A protein surface that mixes hydrocarbon patches with charged side chains poses a double problem: a binder has to cover the first without leaving the second short of partners. The surface here belongs to a bacterial PemK/MazF family toxin from a type II toxin-antitoxin system, and the binder is a helical miniprotein of 75 residues. All structures and effects described come from computation, with no experimental measurement.

Target: MKRATPFQPVPGDIVFCKFPEALAATCPGPKIRPALVVDVSKDGNRVYVAYGTSQRTEQLYPGEFRVDDAASMEMAGLCKPTKFALCRKHWLALNEEWFVVPHKRRFGQCPKMGELSESLAPHMARAVETMRAARF

Starting binder: MSFSELLKLVAEYDGDDFIRLMALVAAYLESKGGKLLSGLSPEERENLKIGIPQYLEIREDESEDEEERRRRRAA

Backbone model:
Amino acid sequence: MKRATPFQPVPGDIVFCKFPEALAATCPGPKIRPALVVDVSKDGNRVYVAYGTSQRTEQLYPGEFRVDDAASMEMAGLCKPTKFALCRKHWLALNEEWFVVPHKRRFGQCPKMGELSESLAPHMARAVETMRAARF
Amino acid sequence: MSFSELLKLVAEYDGDDFIRLMALVAAYLESKGGKLLSGLSPEERENLKIGIPQYLEIREDESEDEEERRRRRAA
């Protein structure tokens, strides 16, 4: 009778997150936003997430890539074009202080919104390349 | 390279939040009138020219979000 599976994010998941503001990195942010999972700790208790925003997505700085085609947005659970910043990442505890269940609950009672499409791998690779060129 | 391998590479190449570093640098420059550039290599100066505008965009986004929250509370 073991039907329940605890949520365990994997790299490539898009999660609904109280991502910290730039000058308040130790505190949950006031706005809940999409974030890209890039790693999970070995004990599964912390998640390494990259900042996502639907603001000013026409501008891509080094380390940023955009998700703006309909199929990729739907797979990721995004209702607007969104960009992710690979130069802005935090290890956050996998708990309710930092993560929120989306209203739609597409994946049940967990923070997951969707998944990053593998078709975006070239875009993400370019973002890594531009991040390295800026010597982060 | 697989997608999974690319995500791992991303995790390995950013142990620090570069945007937070740029935010702290911008705050310092604002407090000191811009003397930070003395002693920096050309690379370090170029990175600041890229990173500070990126942070300033984020700061503007955060300000707009806070303003929107205030307007919704006032309605």

Substitutions are always in the binder. Each variant is built from, and compared with, the working design, meaning the best one so far.

## Variant 1

Do Y13Q, G15S and D17R together make the predicted association less stable?

Result: No, it becomes much more stable, and all three are carried forward. Binder Y13 rested against target R132; Q13 hydrogen-bonds to it and also reaches target V128, M131 and K89. S15 adds hydrogen bonds to the target backbone at C87 and K89, where glycine had no steady contact. Position 17 leaves target R88 and H90 for the R135 backbone and F136. The new hydrogen bonds plausibly help, but no single substitution can take the credit.

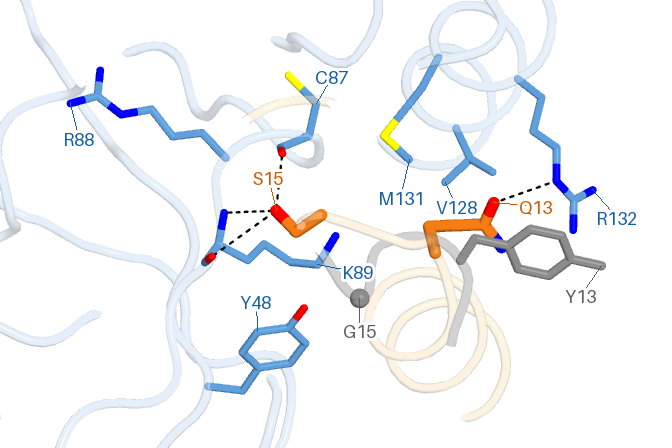
Y13Q and G15S near target C87, K89, V128, M131 and R132, with old side chains in gray, new ones in orange and target residues in blue. The close-ups each come from a single predicted structure, whose polar contacts are dashed; the text goes by what most predictions agree on, which may be fewer bonds.

## Variant 2

How would you describe the predicted impact of F18Y on binding?

Result: Negative, most likely. Either ring packs against target C87, R88 and F136, while binder Q54 loses its hydrogen bond to target E64. The added hydroxyl finds no partner, so burying it may carry a cost.

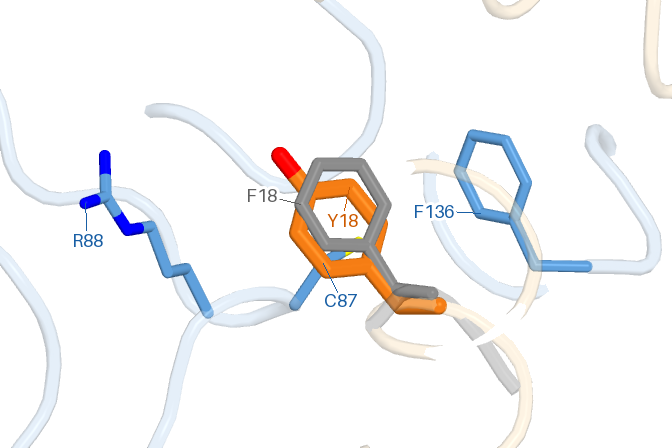
F18Y beside target C87, R88 and F136.

## Variant 3

I need a binder at least as good as the working design. Is Q13I expected to clear that bar?

Result: Yes, it roughly matches it, though Q13 stays. Isoleucine keeps the backbone hydrogen bond to target K89 and the packing on M131, but loses V128 and the hydrogen bond to R132. That last bond therefore seems dispensable.

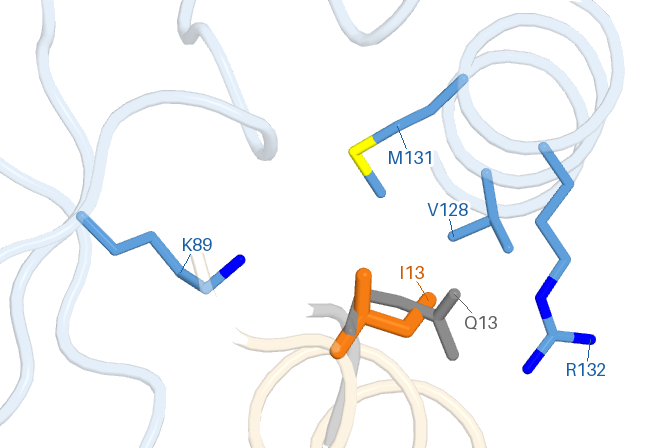
Q13I among target K89, V128, M131 and R132.

## Variant 4

Is N47S predicted to be favourable or unfavourable for binding?

Result: Favourable, and it joins the working design. In helix 4, N47 only grazed target A134 and R135, whereas S47 hydrogen-bonds to the A134 backbone. The shorter side chain probably places its polar group better, although contacts also shift around helix 1.

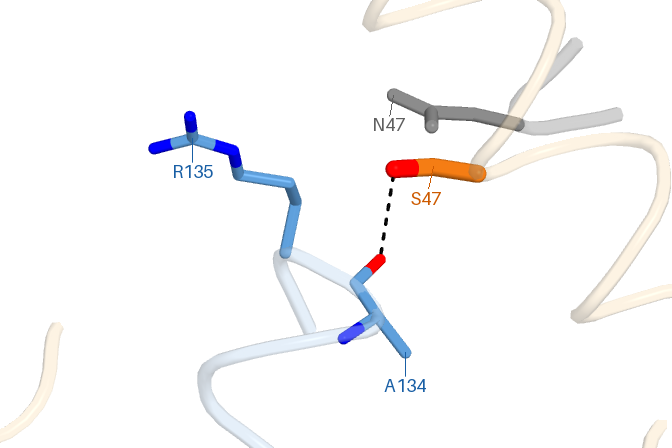
N47S beside target A134 and R135.

## Variant 5

With S47 in place, does F18Y make the modelled association less stable?

Result: Yes, it becomes less stable. The ring again lies against target C87, R88 and F136, and binder I19 loses touch with target A25. The repeat suggests that this spot prefers a purely nonpolar ring.

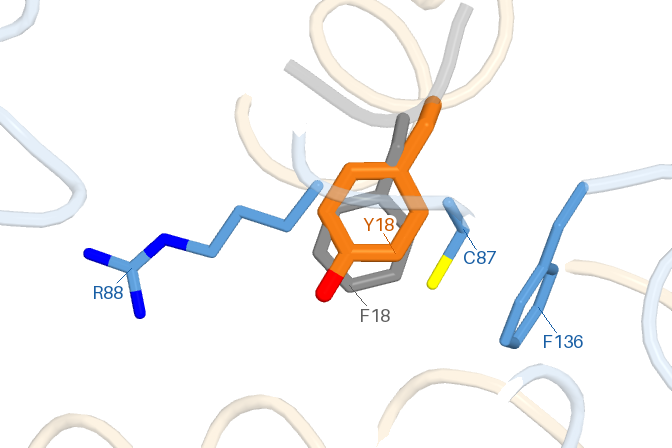
F18Y with target C87, R88 and F136.

## Variant 6

What impact are L6K, L7I and Y55F expected to have on binding?

Result: Strongly negative, most likely. Binder L6 covered target A121, M124 and A125, but K6 makes no steady contact. I7 retains target P11, V38 and M124, and F55 retains target L23. Putting a charge at a hydrophobic patch is the likeliest cause, though it is not tested alone.

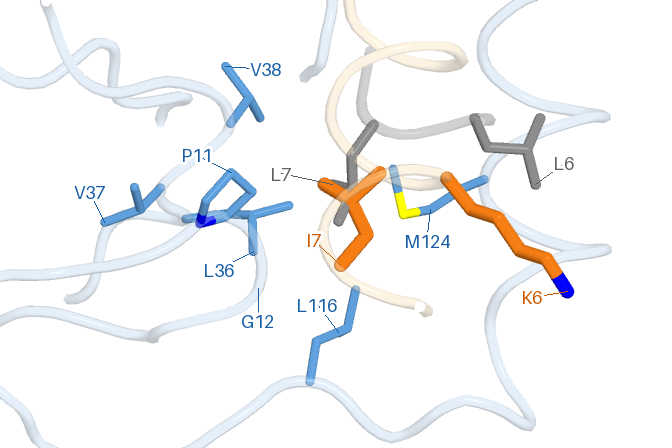
L7I and L6K near target P11, V38 and M124.

## Variant 7

Is a variant with Y55M, D61Y and E62R predicted to be at least as good as the working design?

Result: No, it falls far short, and no reliable bound arrangement emerges. Previously, binder Y55 lay against target L23, while D61 and E62 formed salt bridges with target R56 and R88. Removing both acids and adding a positive charge may spoil the match to this basic surface.

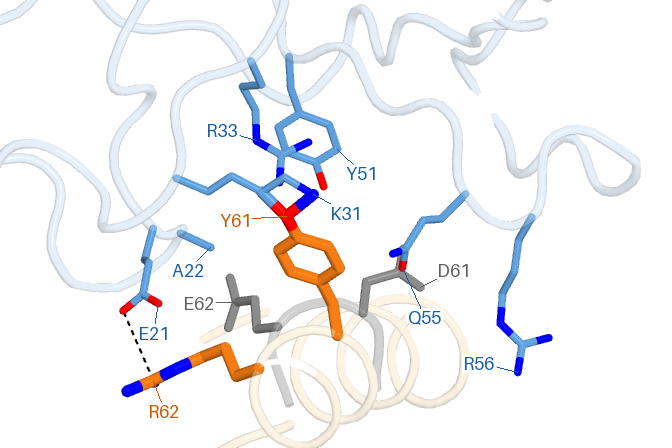
D61Y and E62R near target E21, A22, Q55 and R56.

## Variant 8

State whether F18Y, E43K and Y55E together are predicted to favour binding.

Result: They are very unfavourable, and the binder's placement is too uncertain to read new contacts. E43K reverses a charge that paired with target R135, and Y55E puts an acid where a ring met target L23. Either could add to the penalty already seen for F18Y.

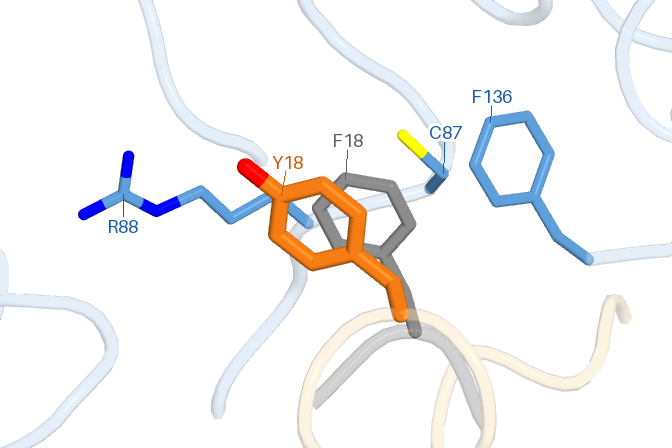
F18Y and target C87, R88 and F136.

## Variant 9

Do F18Y, I58L and R59W make the computed association less stable?

Result: Yes, far less stable. Y18 keeps the ring's usual neighbours, and L58 packs on target A22, which I58 only brushed. W59 loses the contact R59 had with target L23. The large ring apparently offers nothing in return, but the blame cannot be divided.

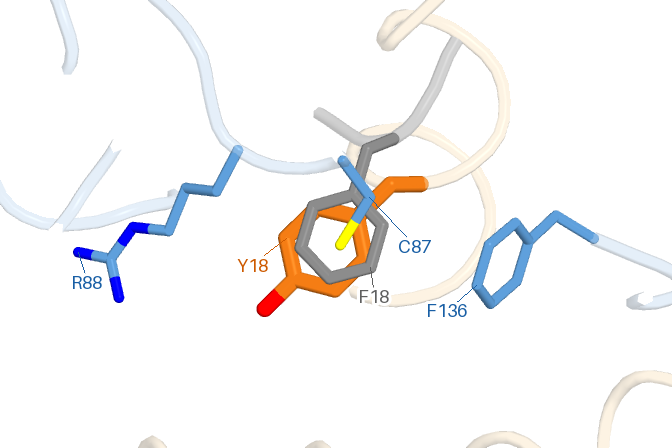
F18Y against target C87, R88 and F136.

## Variant 10

How would you describe the predicted impact of V10A, E64K and D65S?

Result: Strongly negative, most likely. Binder V10 packed against target V38, L86 and K89; alanine packs only on L86, with a backbone hydrogen bond to K89. K64 gives up the salt bridge to target R56, and S65 those to target K31 and R33. Both hydrophobic coverage and charge pairing appear to suffer.

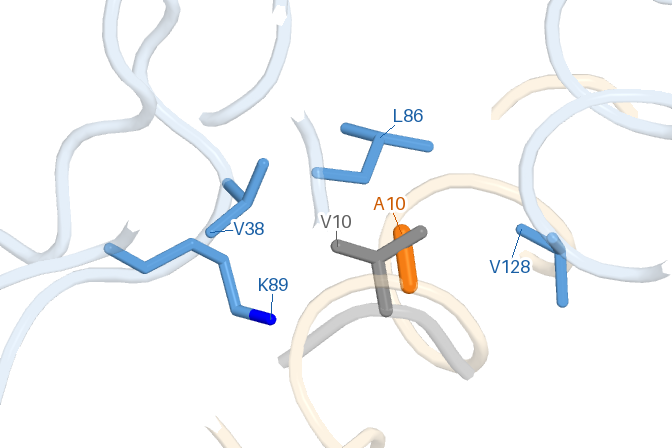
V10A near target V38, L86 and K89.

## Variant 11

Is E57D expected to match or beat the working design?

Result: No, it falls short. Aspartate still packs on target R56 and Y61 and gains a hydrogen bond to Y61, but the salt bridge with target K83 disappears. The charge is unchanged, so glutamate's extra reach probably matters.

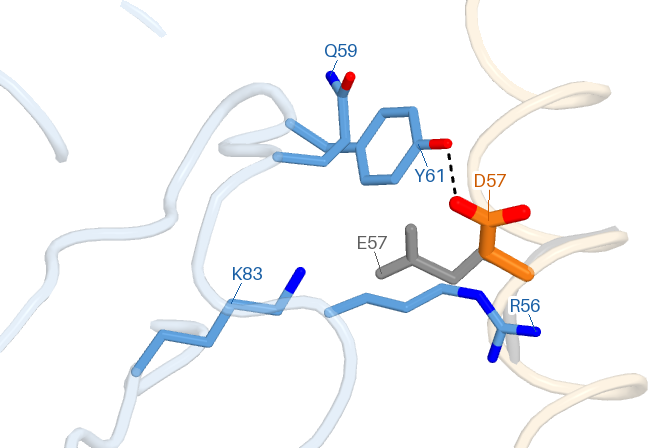
E57D near target R56, Y61 and K83.

## Variant 12

Are F3Y, V10I and E64R predicted to be favourable or unfavourable?

Result: Unfavourable. Y3 keeps the old ring's packing and adds a hydrogen bond to the target L116 backbone, while I10 extends to target V128. However, R64 sets a positive charge beside target R56, where there had been a salt bridge. That repulsion may outweigh the added contacts.

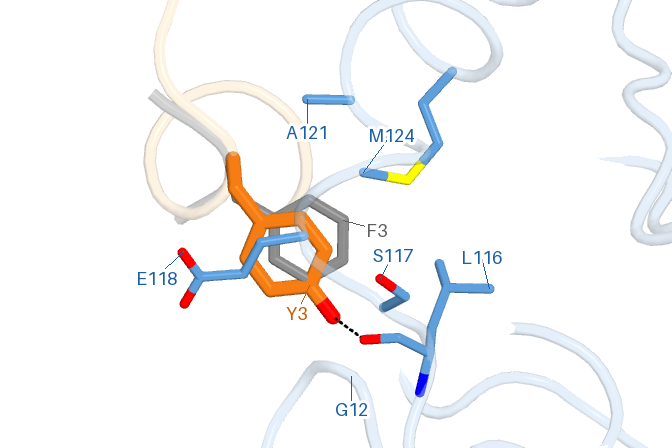
F3Y near target L116, E118, A121 and M124.

## Variant 13

Do I19L, R59M and E64L make the predicted association less stable?

Result: Yes, much less stable. Binder I19 packed on target A25 and H90, and R59 on target L23; their replacements merely skim target A22. L64 cannot pair with target R56 and loses steady contact. The added hydrocarbon seems to find little to pack against.

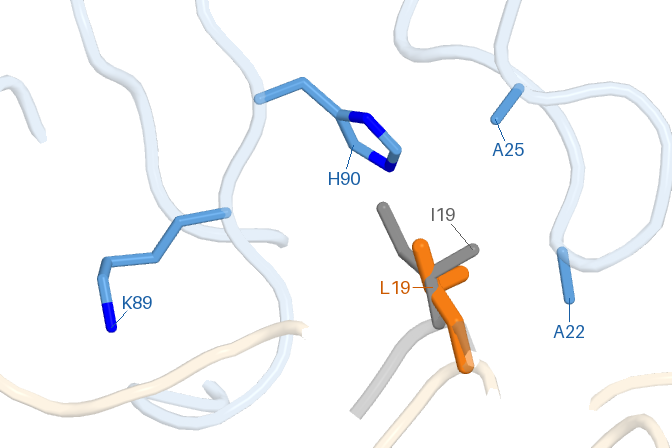
I19L near target A22, A25 and H90.

## Variant 14

What is the expected impact of F18Y, E43D and E62Q on binding?

Result: Strongly negative, most likely. Y18 packs as the phenylalanine did, but the shorter D43 hardly reaches target R135. Q62 retains the contacts with target E21 and A22 yet lacks the charge to pair with target R88. The lost salt bridges plausibly compound the cost of F18Y.

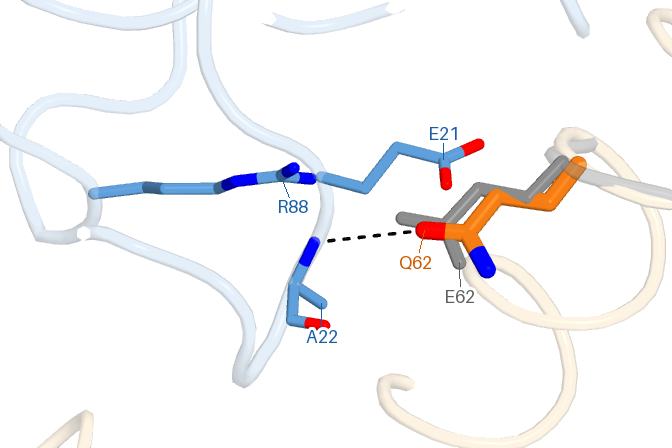
E62Q near target E21, A22 and R88.

## Variant 15

I need to at least equal the working design. Are F3S, I19E and G33S predicted to clear that bar?

Result: Yes, they surpass it, and all three are carried forward. Binder F3 packed on target L116, E118, A121 and M124; S3 instead hydrogen-bonds to E118. E19 keeps target A25 but loses H90, and position 33 has no steady contact either way. A polar start to helix 1 may suit target E118, but the contacts do not settle which substitution helps.

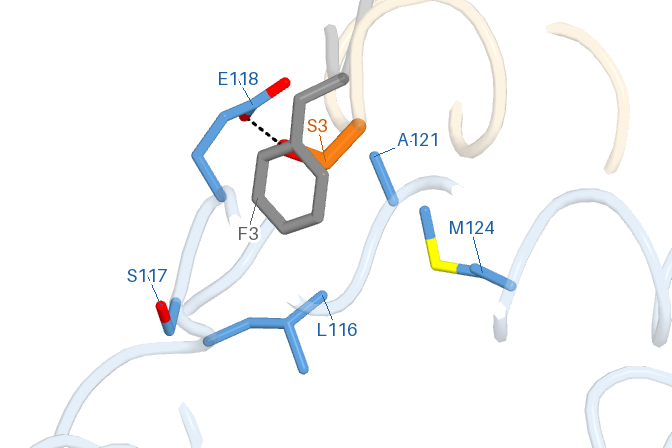
F3S near target L116, E118, A121 and M124.

## Variant 16

State whether E19D, E62N and R69E are predicted to be favourable or unfavourable.

Result: Very unfavourable. D19 slips off target A25, and E69 leaves target P30. N62 hydrogen-bonds to target E21 but loses the A22 backbone and the R88 salt bridge. Shorter side chains at binder positions 19 and 62 may simply fail to reach their partners.

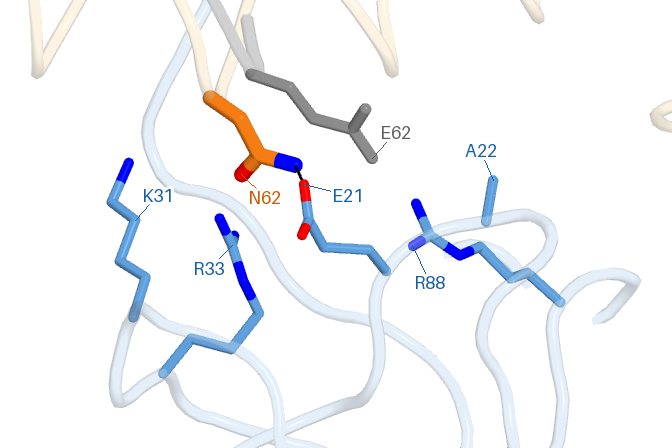
E62N near target E21, A22 and R88.

## Variant 17

Do L7I, I50V and P53D make the modelled association less stable?

Result: Yes, far less stable. I7 keeps leucine's partners, and D53 stays on target Y61, adding a backbone hydrogen bond. Position 50 moves from target A134 and F136 to target Y61 and P62, and binder F18 also loses F136. Disturbed packing around target F136 is one possible explanation.

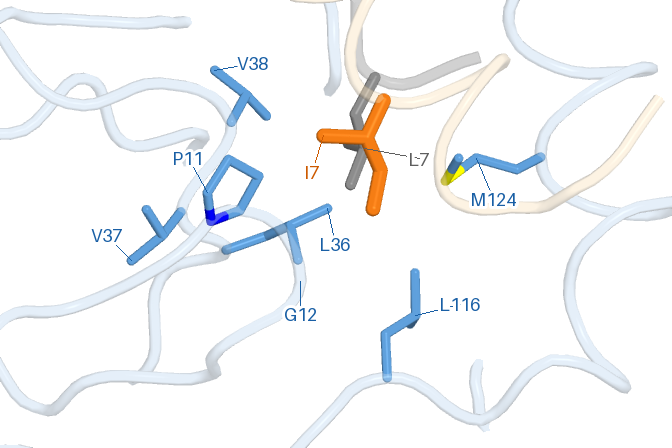
L7I near target P11, V38 and M124.

## Variant 18

How would you describe the predicted impact of L6W, E57Q and E62H?

Result: Negative, most likely. W6 stays on the target's hydrophobic helix face, trading A121 for V128. Q57 and H62 keep some packing but lose the salt bridges to target K83 and R88, respectively. The missing charges may matter more than the larger ring.

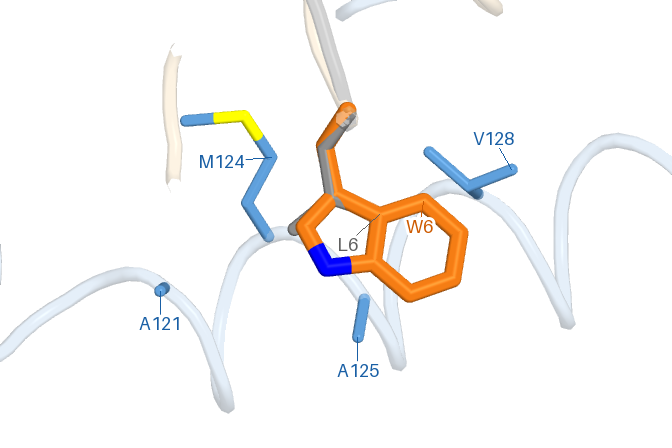
L6W against target A121, M124, A125 and V128.

## Variant 19

Is a variant with E19A, E62A and R69K expected to be at least as good as the working design?

Result: No, it falls short. None of the new side chains makes steady contact. Position 19 loses target A25, position 62 loses target E21, A22 and R88, and position 69 loses target P30. Alanine presumably offers too little reach and no charge to hold these partners.

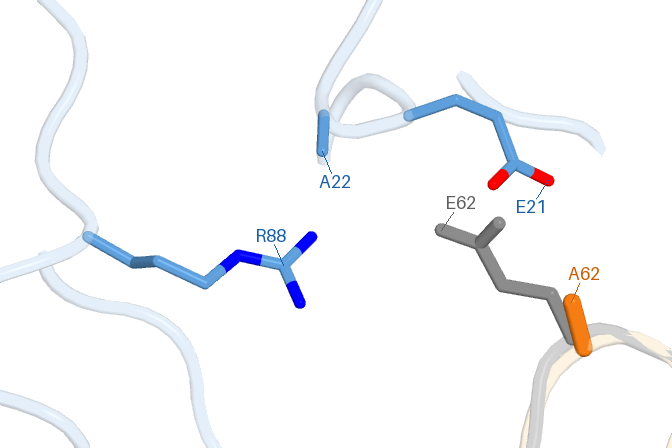
E62A near target E21, A22 and R88.

## What the predictions favour

The best design is variant 15, which carries F3S, Y13Q, G15S, D17R, I19E, G33S and N47S. It is predicted to bind far better than the starting binder, with a confidently modelled interface.

Final binder: MSSSELLKLVAEQDSDRFERLMALVAAYLESKSGKLLSGLSPEERESLKIGIPQYLEIREDESEDEEERRRRRAA

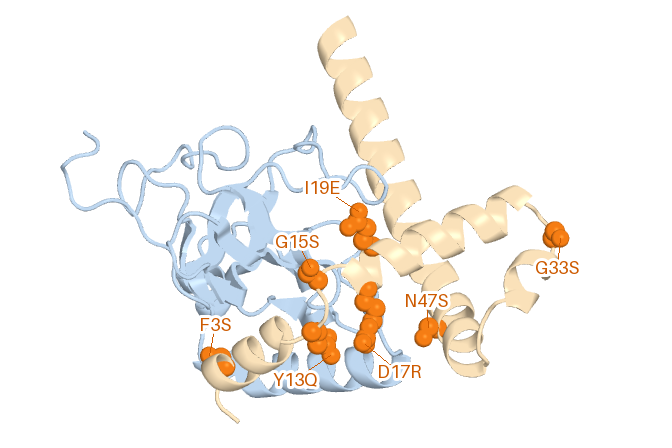
The final complex, with the target in pale blue, the binder in pale orange and side chains that differ from the start as orange spheres.

The predictions favour nonpolar side chains at binder positions 6, 7 and 10, covering the patch around target V38, L86 and M124. Binder F18 and I50 meet target F136, and position 18 prefers phenylalanine to tyrosine. Serine suits binder position 47, where it reaches the target A134 backbone, and position 13 accepts glutamine or isoleucine. S3, S15, R17 and E19 belong to successful combinations, with their individual worth unresolved.

Along helix 4, the models favour acids facing the target's basic residues: binder E57 with target K83, D61 and E64 with R56, E62 with R88, and D65 with K31 and R33. Only position 57 is tested alone, and it prefers glutamate to aspartate. On this evidence, avoid shortening, neutralising or reversing these acids, placing a charge at position 6, or adding a hydroxyl to the ring at position 18.